Scientist: The target is a heavy metal-associated domain protein from Amedibacillus dolichus, possibly just one domain of it: MKTILHVKGMMCANCERRVAQALKEAVGVLQVEASAAKGQVCVEYDEASINEKQLQAIIEEVGYEVVE

The starting binder is an antibody Fv, with its heavy chain (HC) and light chain (LC) each numbered sequentially: VH: EVQLLESGGGLVQPGGSLRLSCAASGFTLYLLTISWVRQAPGKGLEWVSSISRFKRKNYYADSVKGRFTISRDNSKNTLYLQMNSLRAEDTAVYYCARLYVPVSKSSYSEAVWGQGTTVTVSS VL: QAVLTQPASLSASPGASASLTCTLRSGLDIIDEHIYWYQQKPGSPPQYLLRYLNESNKQQGSGVPSRFSGSKDASANAGILLISGLQSEDEADYYCMIEHDNIYVFGGGTKLTVL

A model of the two together, with the target as the first chain:
Amino acid sequence: MKTILHVKGMMCANCERRVAQALKEAVGVLQVEASAAKGQVCVEYDEASINEKQLQAIIEEVGYEVVE
Amino acid sequence: EVQLLESGGGLVQPGGSLRLSCAASGFTLYLLTISWVRQAPGKGLEWVSSISRFKRKNYYADSVKGRFTISRDNSKNTLYLQMNSLRAEDTAVYYCARLYVPVSKSSYSEAVWGQGTTVTVSS
Amino acid sequence: QAVLTQPASLSASPGASASLTCTLRSGLDIIDEHIYWYQQKPGSPPQYLLRYLNESNKQQGSGVPSRFSGSKDASANAGILLISGLQSEDEADYYCMIEHDNIYVFGGGTKLTVL
């Protein structure tokens, strides 16, 4: 399963790394690509293990707002 | 109202064990990172351990790694800290805390600290 | 390991401003880190004040007066807690904190005295 999450407040390359790292540490997350320039996080995940609401919660917990 | 209440502190001999509990009310622990933080008499704050449902493992300060185990019972909405091989330098007030609030406009769990429970490791 | 250094004490007059510094050492850049601030009064647990990453990503704790604010000094690699319009009730210990790679680090704390 793939999704694109729109993320506000990523202003730097280390912000991208922090968000990507938090998602990669989650059970069920397969691949992550974060782009501060696009304000986007692309996530490939196993929908039997984790859902999009939980992906959003991970991003918010590390200090970045998910917008839609 | 959001509350955290620690219990299980007491006097224990060096090398002994103690289990601390932290009961949460007004929110559900299972989606939040919750931490143990301690403060030795007259000293500053020291992070001890954290647990999060989303992470594959729990995290510990180097000073307690291998001796302390953090765990959670979601059915009781309760956090635990199992402390083994206790030393005099583990003497402190132990706080259970939600250290910060996630960035979310739809709902907030407040950052909150418990009142603390005192652990004294002494012969 | 990250290290946060705070001056042990600071004094300021009622109505003045106090600038509390929290210097990050050990190769990390303060610009990349959320800085968290806590207030602790004698006999009480700490209380969350605020978080600061930058002007577009910051958070005031619930019920914390707007005279408390966060900023950074990038040249000093430091987070800053500014308290304006100091009141006697602001006399407390203040701690900064960061989280990096699932490890949490507190500064040593600053005792603020309001004379």
């Amino acid at each position: 399963m793939k999704t694109i999450l729109h993320v506000k407040g990523m202003m730097c390359a280390n912000c991208e790394r922090r968000v990507a790292q938090a998602l990669k540490e989650a059970v069920g997350v397969l691949q992550v690509e974060a782009s501060a320039a696009k304000g986007q996080v692309c996530v490939e995940y196993d929908e039997a293990s984790i859902n999009e609401k939980q992906l959003q919660a991970i991003i918010e917990e590390v200090g970045y707002e998910v917008v839609e | 109202e959001v509350q955290l209440l620690e219990s299980g502190g007491g006097l224990v001999q060096p090398g002994g064990s103690l289990r601390l509990s932290c009961a949460a009310s007004g929110f559900t622990l299972y989606l939040l990172t919750i931490s143990w933080v301690r403060q030795a008499p007259g000293k500053g704050l020291e992070w001890v351990s954290s647990i999060s449902r989303f992470k594959r493992k729990n995290y510990y300060a180097d000073s307690v790694k291998g001796r302390f185990t953090i765990s959670r019972d979601n059915s009781k909405n309760t956090l635990y800290l199992q402390m083994n091989s206790l030393r005099a330098e583990d003497t402190a007030v132990y706080y259970c805390a939600r250290l910060y609030v996630p960035v979310s406009k739809s709902s907030y769990s407040e950052a909150v600290w418990g009142q603390g429970t005192t652990v004294t490791v002494s012969s | 390991q990250a290290v946060l250094t705070q001056p042990a004490s600071l004094s300021a007059s009622p109505g003045a401003s106090a600038s509390l510094t929290c210097t990050l050492r050990s190769g990390l850049d303060i610009i990349d880190e959320h800085i968290y601030w806590y207030q602790q009064k004698p006999g009480s647990p700490p209380q969350y004040l605020l978080r600061y990453l930058n002007e577009s990503n910051k958070q005031q704790g619930s019920g914390v007066p707007s005279r408390f604010s966060g900023s950074k000094d990038a040249s000093a690699n430091a987070g800053i807690l500014l308290i304006s319009g100091l009141q006697s009730e602001d006399e407390a210990d203040y701690y900064c904190m960061i989280e990096h790679d699932n490890i949490y680090v507190f500064g040593g704390g600053t005792k603020l005295t309001v004379l």

Where do they meet?

Colleague: Mostly along the target's helices and adjoining loops. HC T33, R98 and Y100 gather around target E61, while HC positions 54 to 56 reach target E25 to V27, Q54, A57 and I58. LC E33 and E99 form salt bridges with target R18, and both chains approach target G63 and Y64. All structures and binding outcomes here are computed, not measured.

Scientist: Would S to K at HC position 107, with H to Q at LC position 34, strengthen the grip?

Colleague: No, the predicted grip weakens, so the starting design remains the incumbent, our best so far. LC H34 hydrogen bonds to the backbone of target V62 and rests against target G63, while HC S107 has no lasting contact. The variant cannot be placed reliably, and neither mutation can be blamed alone.

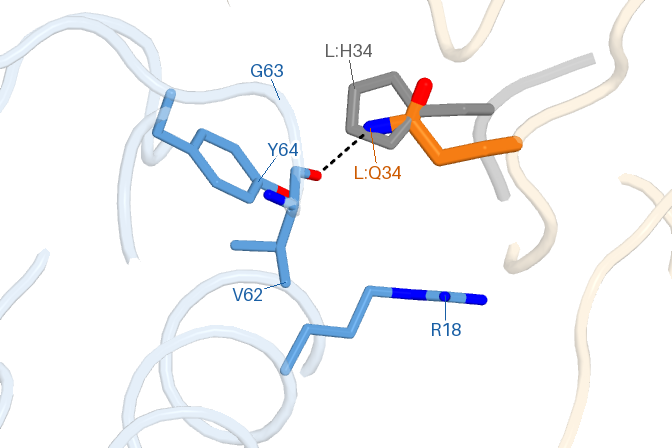
H to Q at LC position 34 with target R18, V62, G63 and Y64, showing the old side chain in gray, the new in orange and the target in blue. Here and below, any dashes link polar atoms that lie close in one sampled model; the text counts only contacts that most of the models share.

Scientist: Does V to M at HC position 103 hurt binding?

Colleague: No, predicted binding is essentially unchanged, and valine stays. Either residue makes a backbone hydrogen bond with target E60 and lies against target G63, Y64 and E65. Backbone bonds to target V27 and R18 appear elsewhere, without evident benefit.

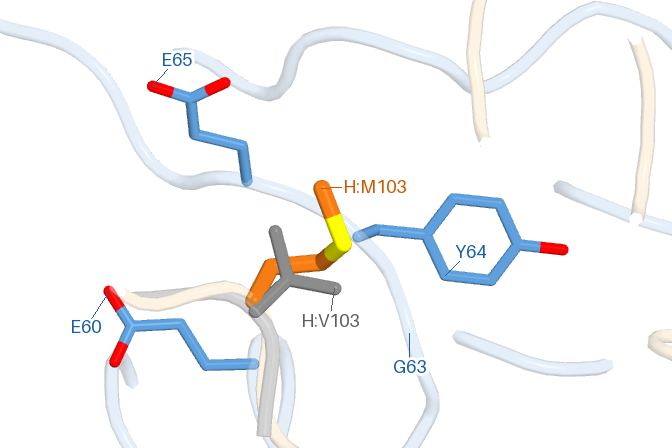
V to M at HC position 103, with target E60, G63, Y64 and E65.

Scientist: Tell me whether binding rises after S to K at HC position 104.

Colleague: No, it stays flat in the prediction, so the incumbent holds. Lysine could pair with the acidic target E60, but simply leans on it as serine does. Elsewhere, a bond to the backbone of target V27 forms and one to that of target E25 disappears.

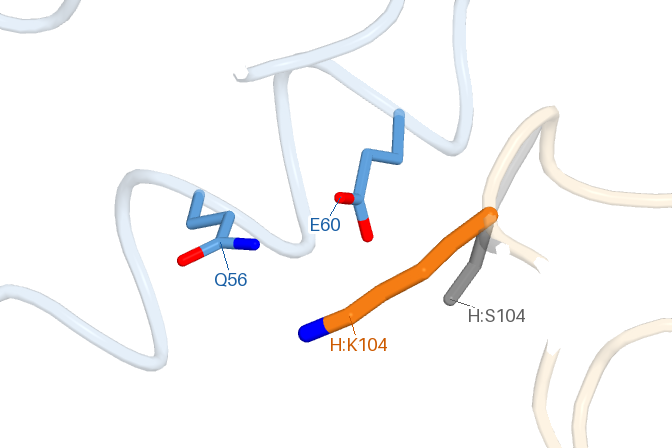
S to K at HC position 104, with target Q56 and E60.

Scientist: Does R to K at LC position 51 weaken binding?

Colleague: No, modelled binding looks unaffected, and arginine stays. This framework residue only grazes target G63, whereas lysine hydrogen bonds to its backbone. Other contacts shift too, but the changes bring no net advantage.

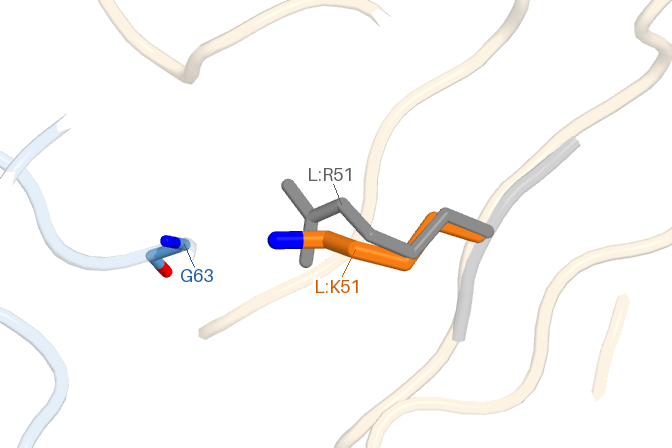
R to K at LC position 51, with target G63.

Scientist: Would R to K at HC position 56, plus D to E at LC position 101, tighten the grip?

Colleague: No, predicted binding stays roughly where it is, and neither is kept. HC R56 hydrogen bonds to the backbone of target E25 and A26 and touches target V27. Lysine, also long and positive, covers the same stretch. LC D101 only brushes target R17, and glutamate finds no steady partner.

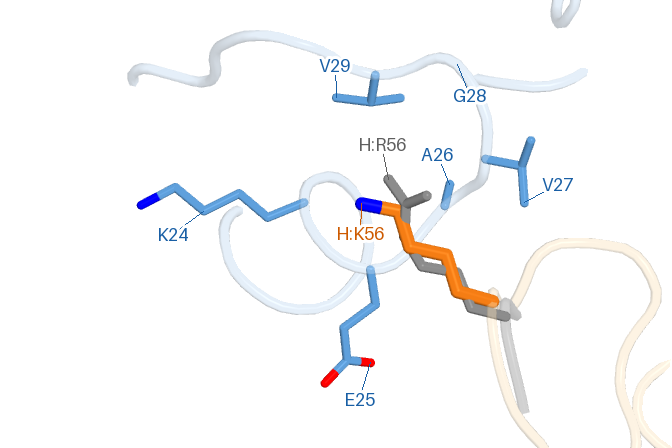
R to K at HC position 56, with target K24 through V29.

Scientist: Does L to Y at LC position 53 hurt binding?

Colleague: Yes, it hurts predicted binding, so leucine stays. Leucine sits against target Y64, while the tyrosine variant has no dependable placement. Perhaps the larger, more rigid side chain fits poorly there.

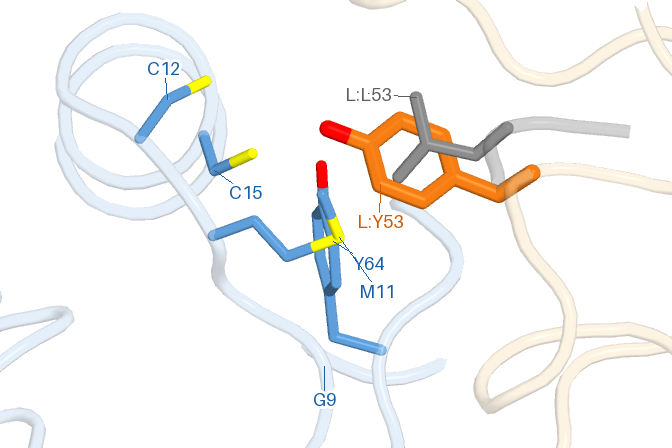
L to Y at LC position 53, with target G9, M11, C12, C15 and Y64.

Scientist: Does binding rise after S to W at HC position 104?

Colleague: No, it is predicted to fall, and the mutation is dropped. Serine lies against target E60, but tryptophan leaves the complex uncertain. Since flexible lysine is tolerated, I suspect the broad, rigid ring more than length alone.

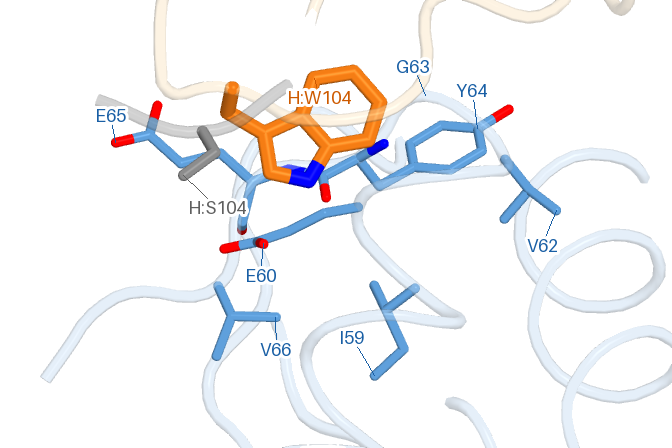
S to W at HC position 104, laid onto the earlier design's pose, with target I59, E60 and V62 through V66.

Scientist: Does F to L at HC position 54 weaken binding?

Colleague: No, it strengthens predicted binding, and this becomes the incumbent. Phenylalanine rests on target Q54, A57 and I58. Leucine gives up target A57 and adds a backbone bond with target V27. HC L32 now touches target E61 and HC R56 settles against target A26, though HC K55 loses its salt bridge to target E25. The bond to target V27 also appears in neutral steps, so a better fit of the smaller hydrophobic side chain seems the likelier explanation.

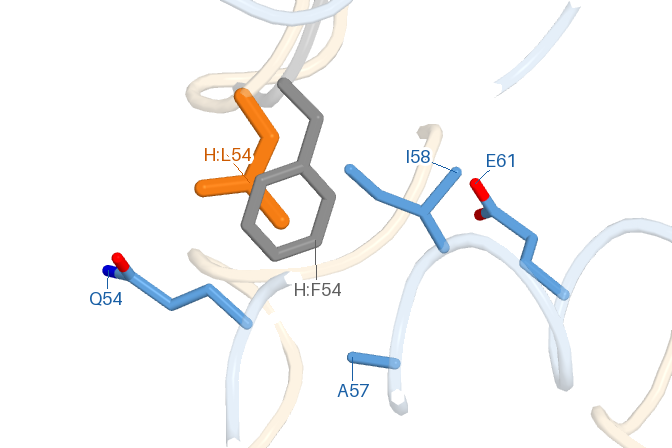
F to L at HC position 54, with target Q54, A57, I58 and E61.

Scientist: Would S to M at HC position 104, with H to D at LC position 100, strengthen the grip?

Colleague: No, the computed grip weakens, and both are discarded. HC S104 contacts target E60, and LC H100 skims target R17 and R18. Aspartate might seem suited to those arginines, but there is no trustworthy structure to show what either mutation does.

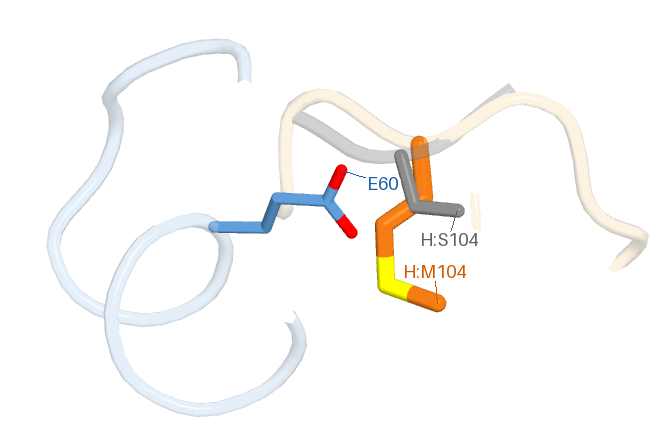
S to M at HC position 104, with target E60.

Scientist: Does T to Y at HC position 33 hurt binding?

Colleague: Yes, predicted binding suffers badly, so threonine stays. It hydrogen bonds to target E61 through both backbone and side chain. The variant cannot be positioned with confidence. Tyrosine carries its hydroxyl much farther out, probably breaking that geometry and crowding the site.

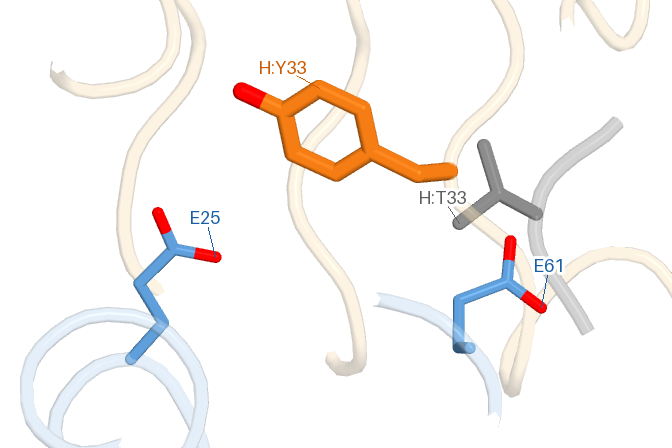
T to Y at HC position 33, with target E25 and E61.

Scientist: Tell me whether binding rises after S to V at HC position 104 and D to W at LC position 32.

Colleague: No, predicted binding falls, and the incumbent holds. HC S104 touches target E60, and LC D32 hydrogen bonds to target N14 and lies against it. Both become more hydrophobic, but the new arrangement is uncertain and this step cannot separate their effects.

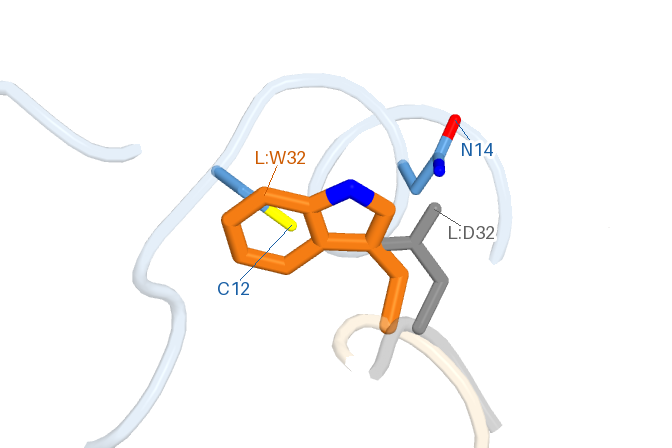
D to W at LC position 32, with target C12 and N14.

Scientist: Does R to N at HC position 56 weaken binding?

Colleague: Yes, in the prediction it does, so arginine stays. It lies along target E25 to V27 and hydrogen bonds to the backbone of target E25, A26 and V29. Asparagine keeps only the backbone bond with target E25. Meanwhile target E61 picks up a salt bridge from HC R98, absent in the incumbent, and loses HC L32. Given the earlier tolerance of lysine, reach or positive charge probably matters here.

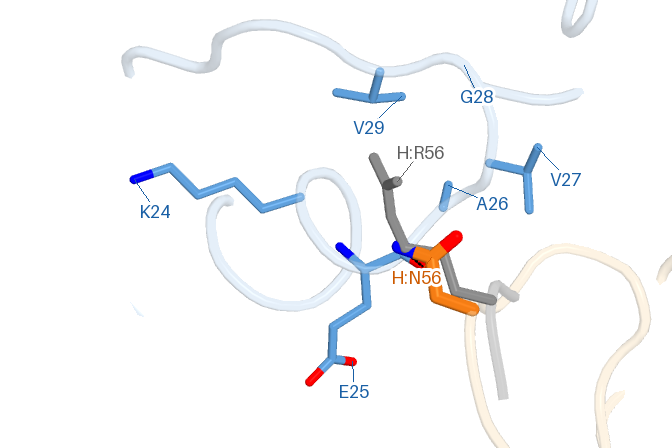
R to N at HC position 56, with target K24 through V29.

Scientist: Would Y to R at HC position 100 strengthen the grip?

Colleague: Yes, it greatly strengthens predicted binding, giving a new incumbent. Tyrosine merely rests against target E61, whereas arginine keeps that contact and adds a salt bridge. Matching the glutamate's charge plausibly drives the gain. HC K55 also recovers its salt bridge with target E25, while HC S104 loses touch with target E60.

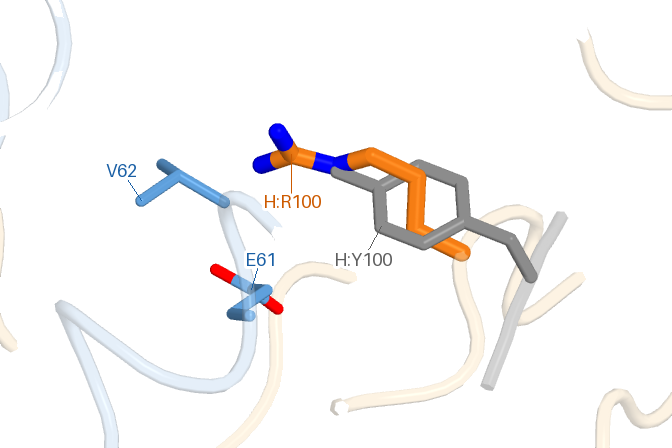
Y to R at HC position 100, with target E61 and V62.

Scientist: Does N to F at LC position 57 hurt binding?

Colleague: Yes, modelled binding drops sharply, and asparagine stays. Its amide can hydrogen bond, and here the partner is the backbone of target G63. Phenylalanine instead touches target K8, G9 and E65, and LC L53 comes away from target Y64. The new packing apparently cannot replace the hold on that loop.

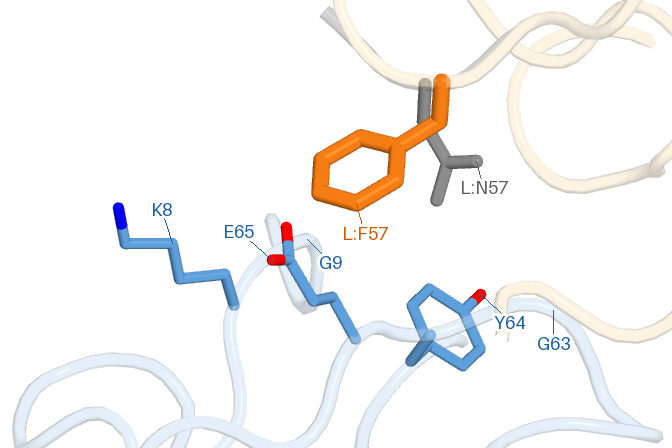
N to F at LC position 57, with target K8, G9, G63, Y64 and E65.

Scientist: Does binding rise after S to N at HC position 52 together with S to K at HC position 104?

Colleague: Yes, it is predicted to rise, and both join the incumbent. Neither serine has a stable contact at this point. HC N52 now hydrogen bonds to target E61, and HC K104 reaches target E60. The asparagine is a tempting explanation, since the lysine alone is neutral earlier, but that is in a different background, so the credit stays with the pair.

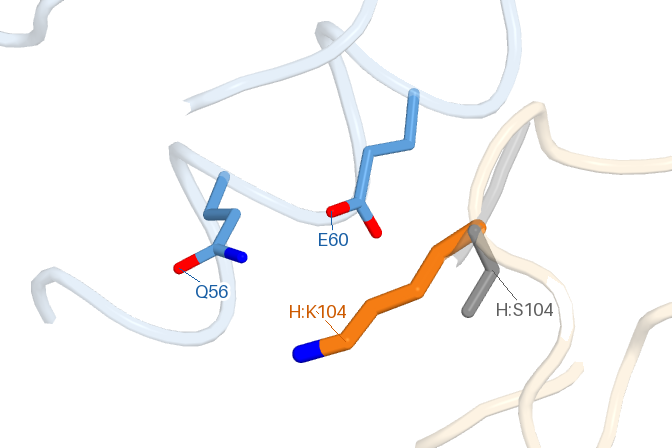
S to K at HC position 104, with target Q56 and E60.

Scientist: Does D to Y at LC position 101 weaken binding?

Colleague: No, computed binding looks unaffected, and aspartate stays. In this incumbent it forms a salt bridge with target R17. Tyrosine trades that for packing against target R18 and Q21.

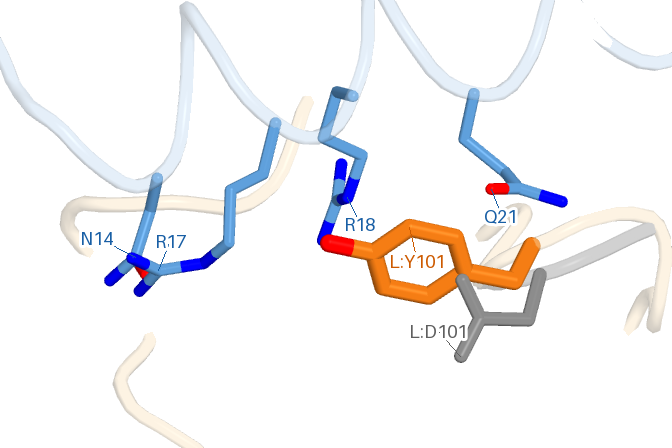
D to Y at LC position 101, with target N14, R17, R18 and Q21.

Scientist: Would D to E at LC position 101, by itself, strengthen the grip?

Colleague: No, predicted binding stays about level, so the incumbent holds. Glutamate loses the salt bridge to target R17 with no steady replacement, suggesting that this bridge contributes little.

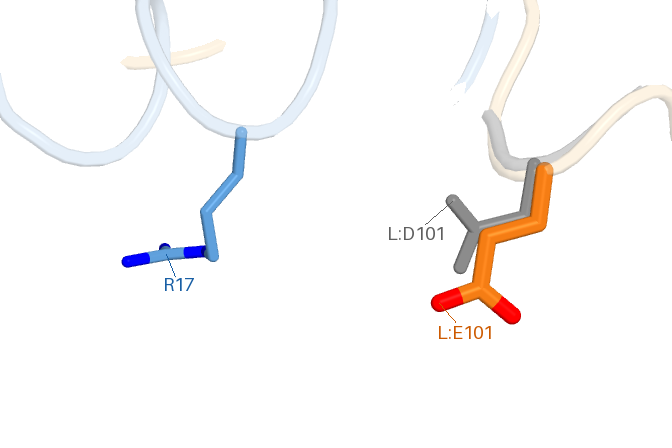
D to E at LC position 101, with target R17.

Scientist: Which design comes out best overall?

Colleague: The current incumbent: VH: EVQLLESGGGLVQPGGSLRLSCAASGFTLYLLTISWVRQAPGKGLEWVSSINRLKRKNYYADSVKGRFTISRDNSKNTLYLQMNSLRAEDTAVYYCARLRVPVKKSSYSEAVWGQGTTVTVSS VL: QAVLTQPASLSASPGASASLTCTLRSGLDIIDEHIYWYQQKPGSPPQYLLRYLNESNKQQGSGVPSRFSGSKDASANAGILLISGLQSEDEADYYCMIEHDNIYVFGGGTKLTVL

It carries S to N at position 52, F to L at position 54, Y to R at position 100 and S to K at position 104, all in HC. Its predicted binding is far better than the start's, and its interface is confidently modelled.

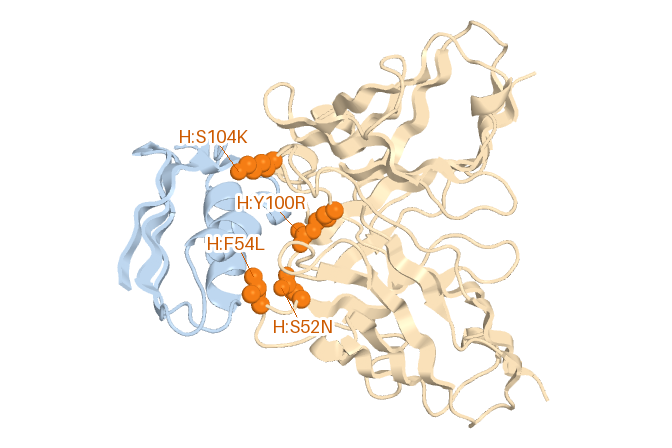
The whole final complex, with the target pale blue, the binder pale orange and side chains that differ from the start as orange spheres.

Scientist: So what does this target want from a binder?

Colleague: The predictions favor surrounding target E61 with a positive charge, from HC R100, and compact hydrogen bonding partners, HC T33 and probably N52. They prefer leucine to phenylalanine at HC position 54, against target Q54 and I58, and a long, basic side chain at HC position 56, along target E25 to V29. Around target V62 to Y64, they favor polar LC N57, aliphatic LC L53 and possibly LC H34. The salt bridges from LC E33 and E99 to target R18 persist, though no step tests them.

HC position 103 accepts valine or methionine, and LC position 101 is forgiving. What to avoid is a short side chain like asparagine at HC position 56, and bulky aromatics at HC positions 33 and 104 or LC positions 53 and 57, where each one tried lowers predicted binding.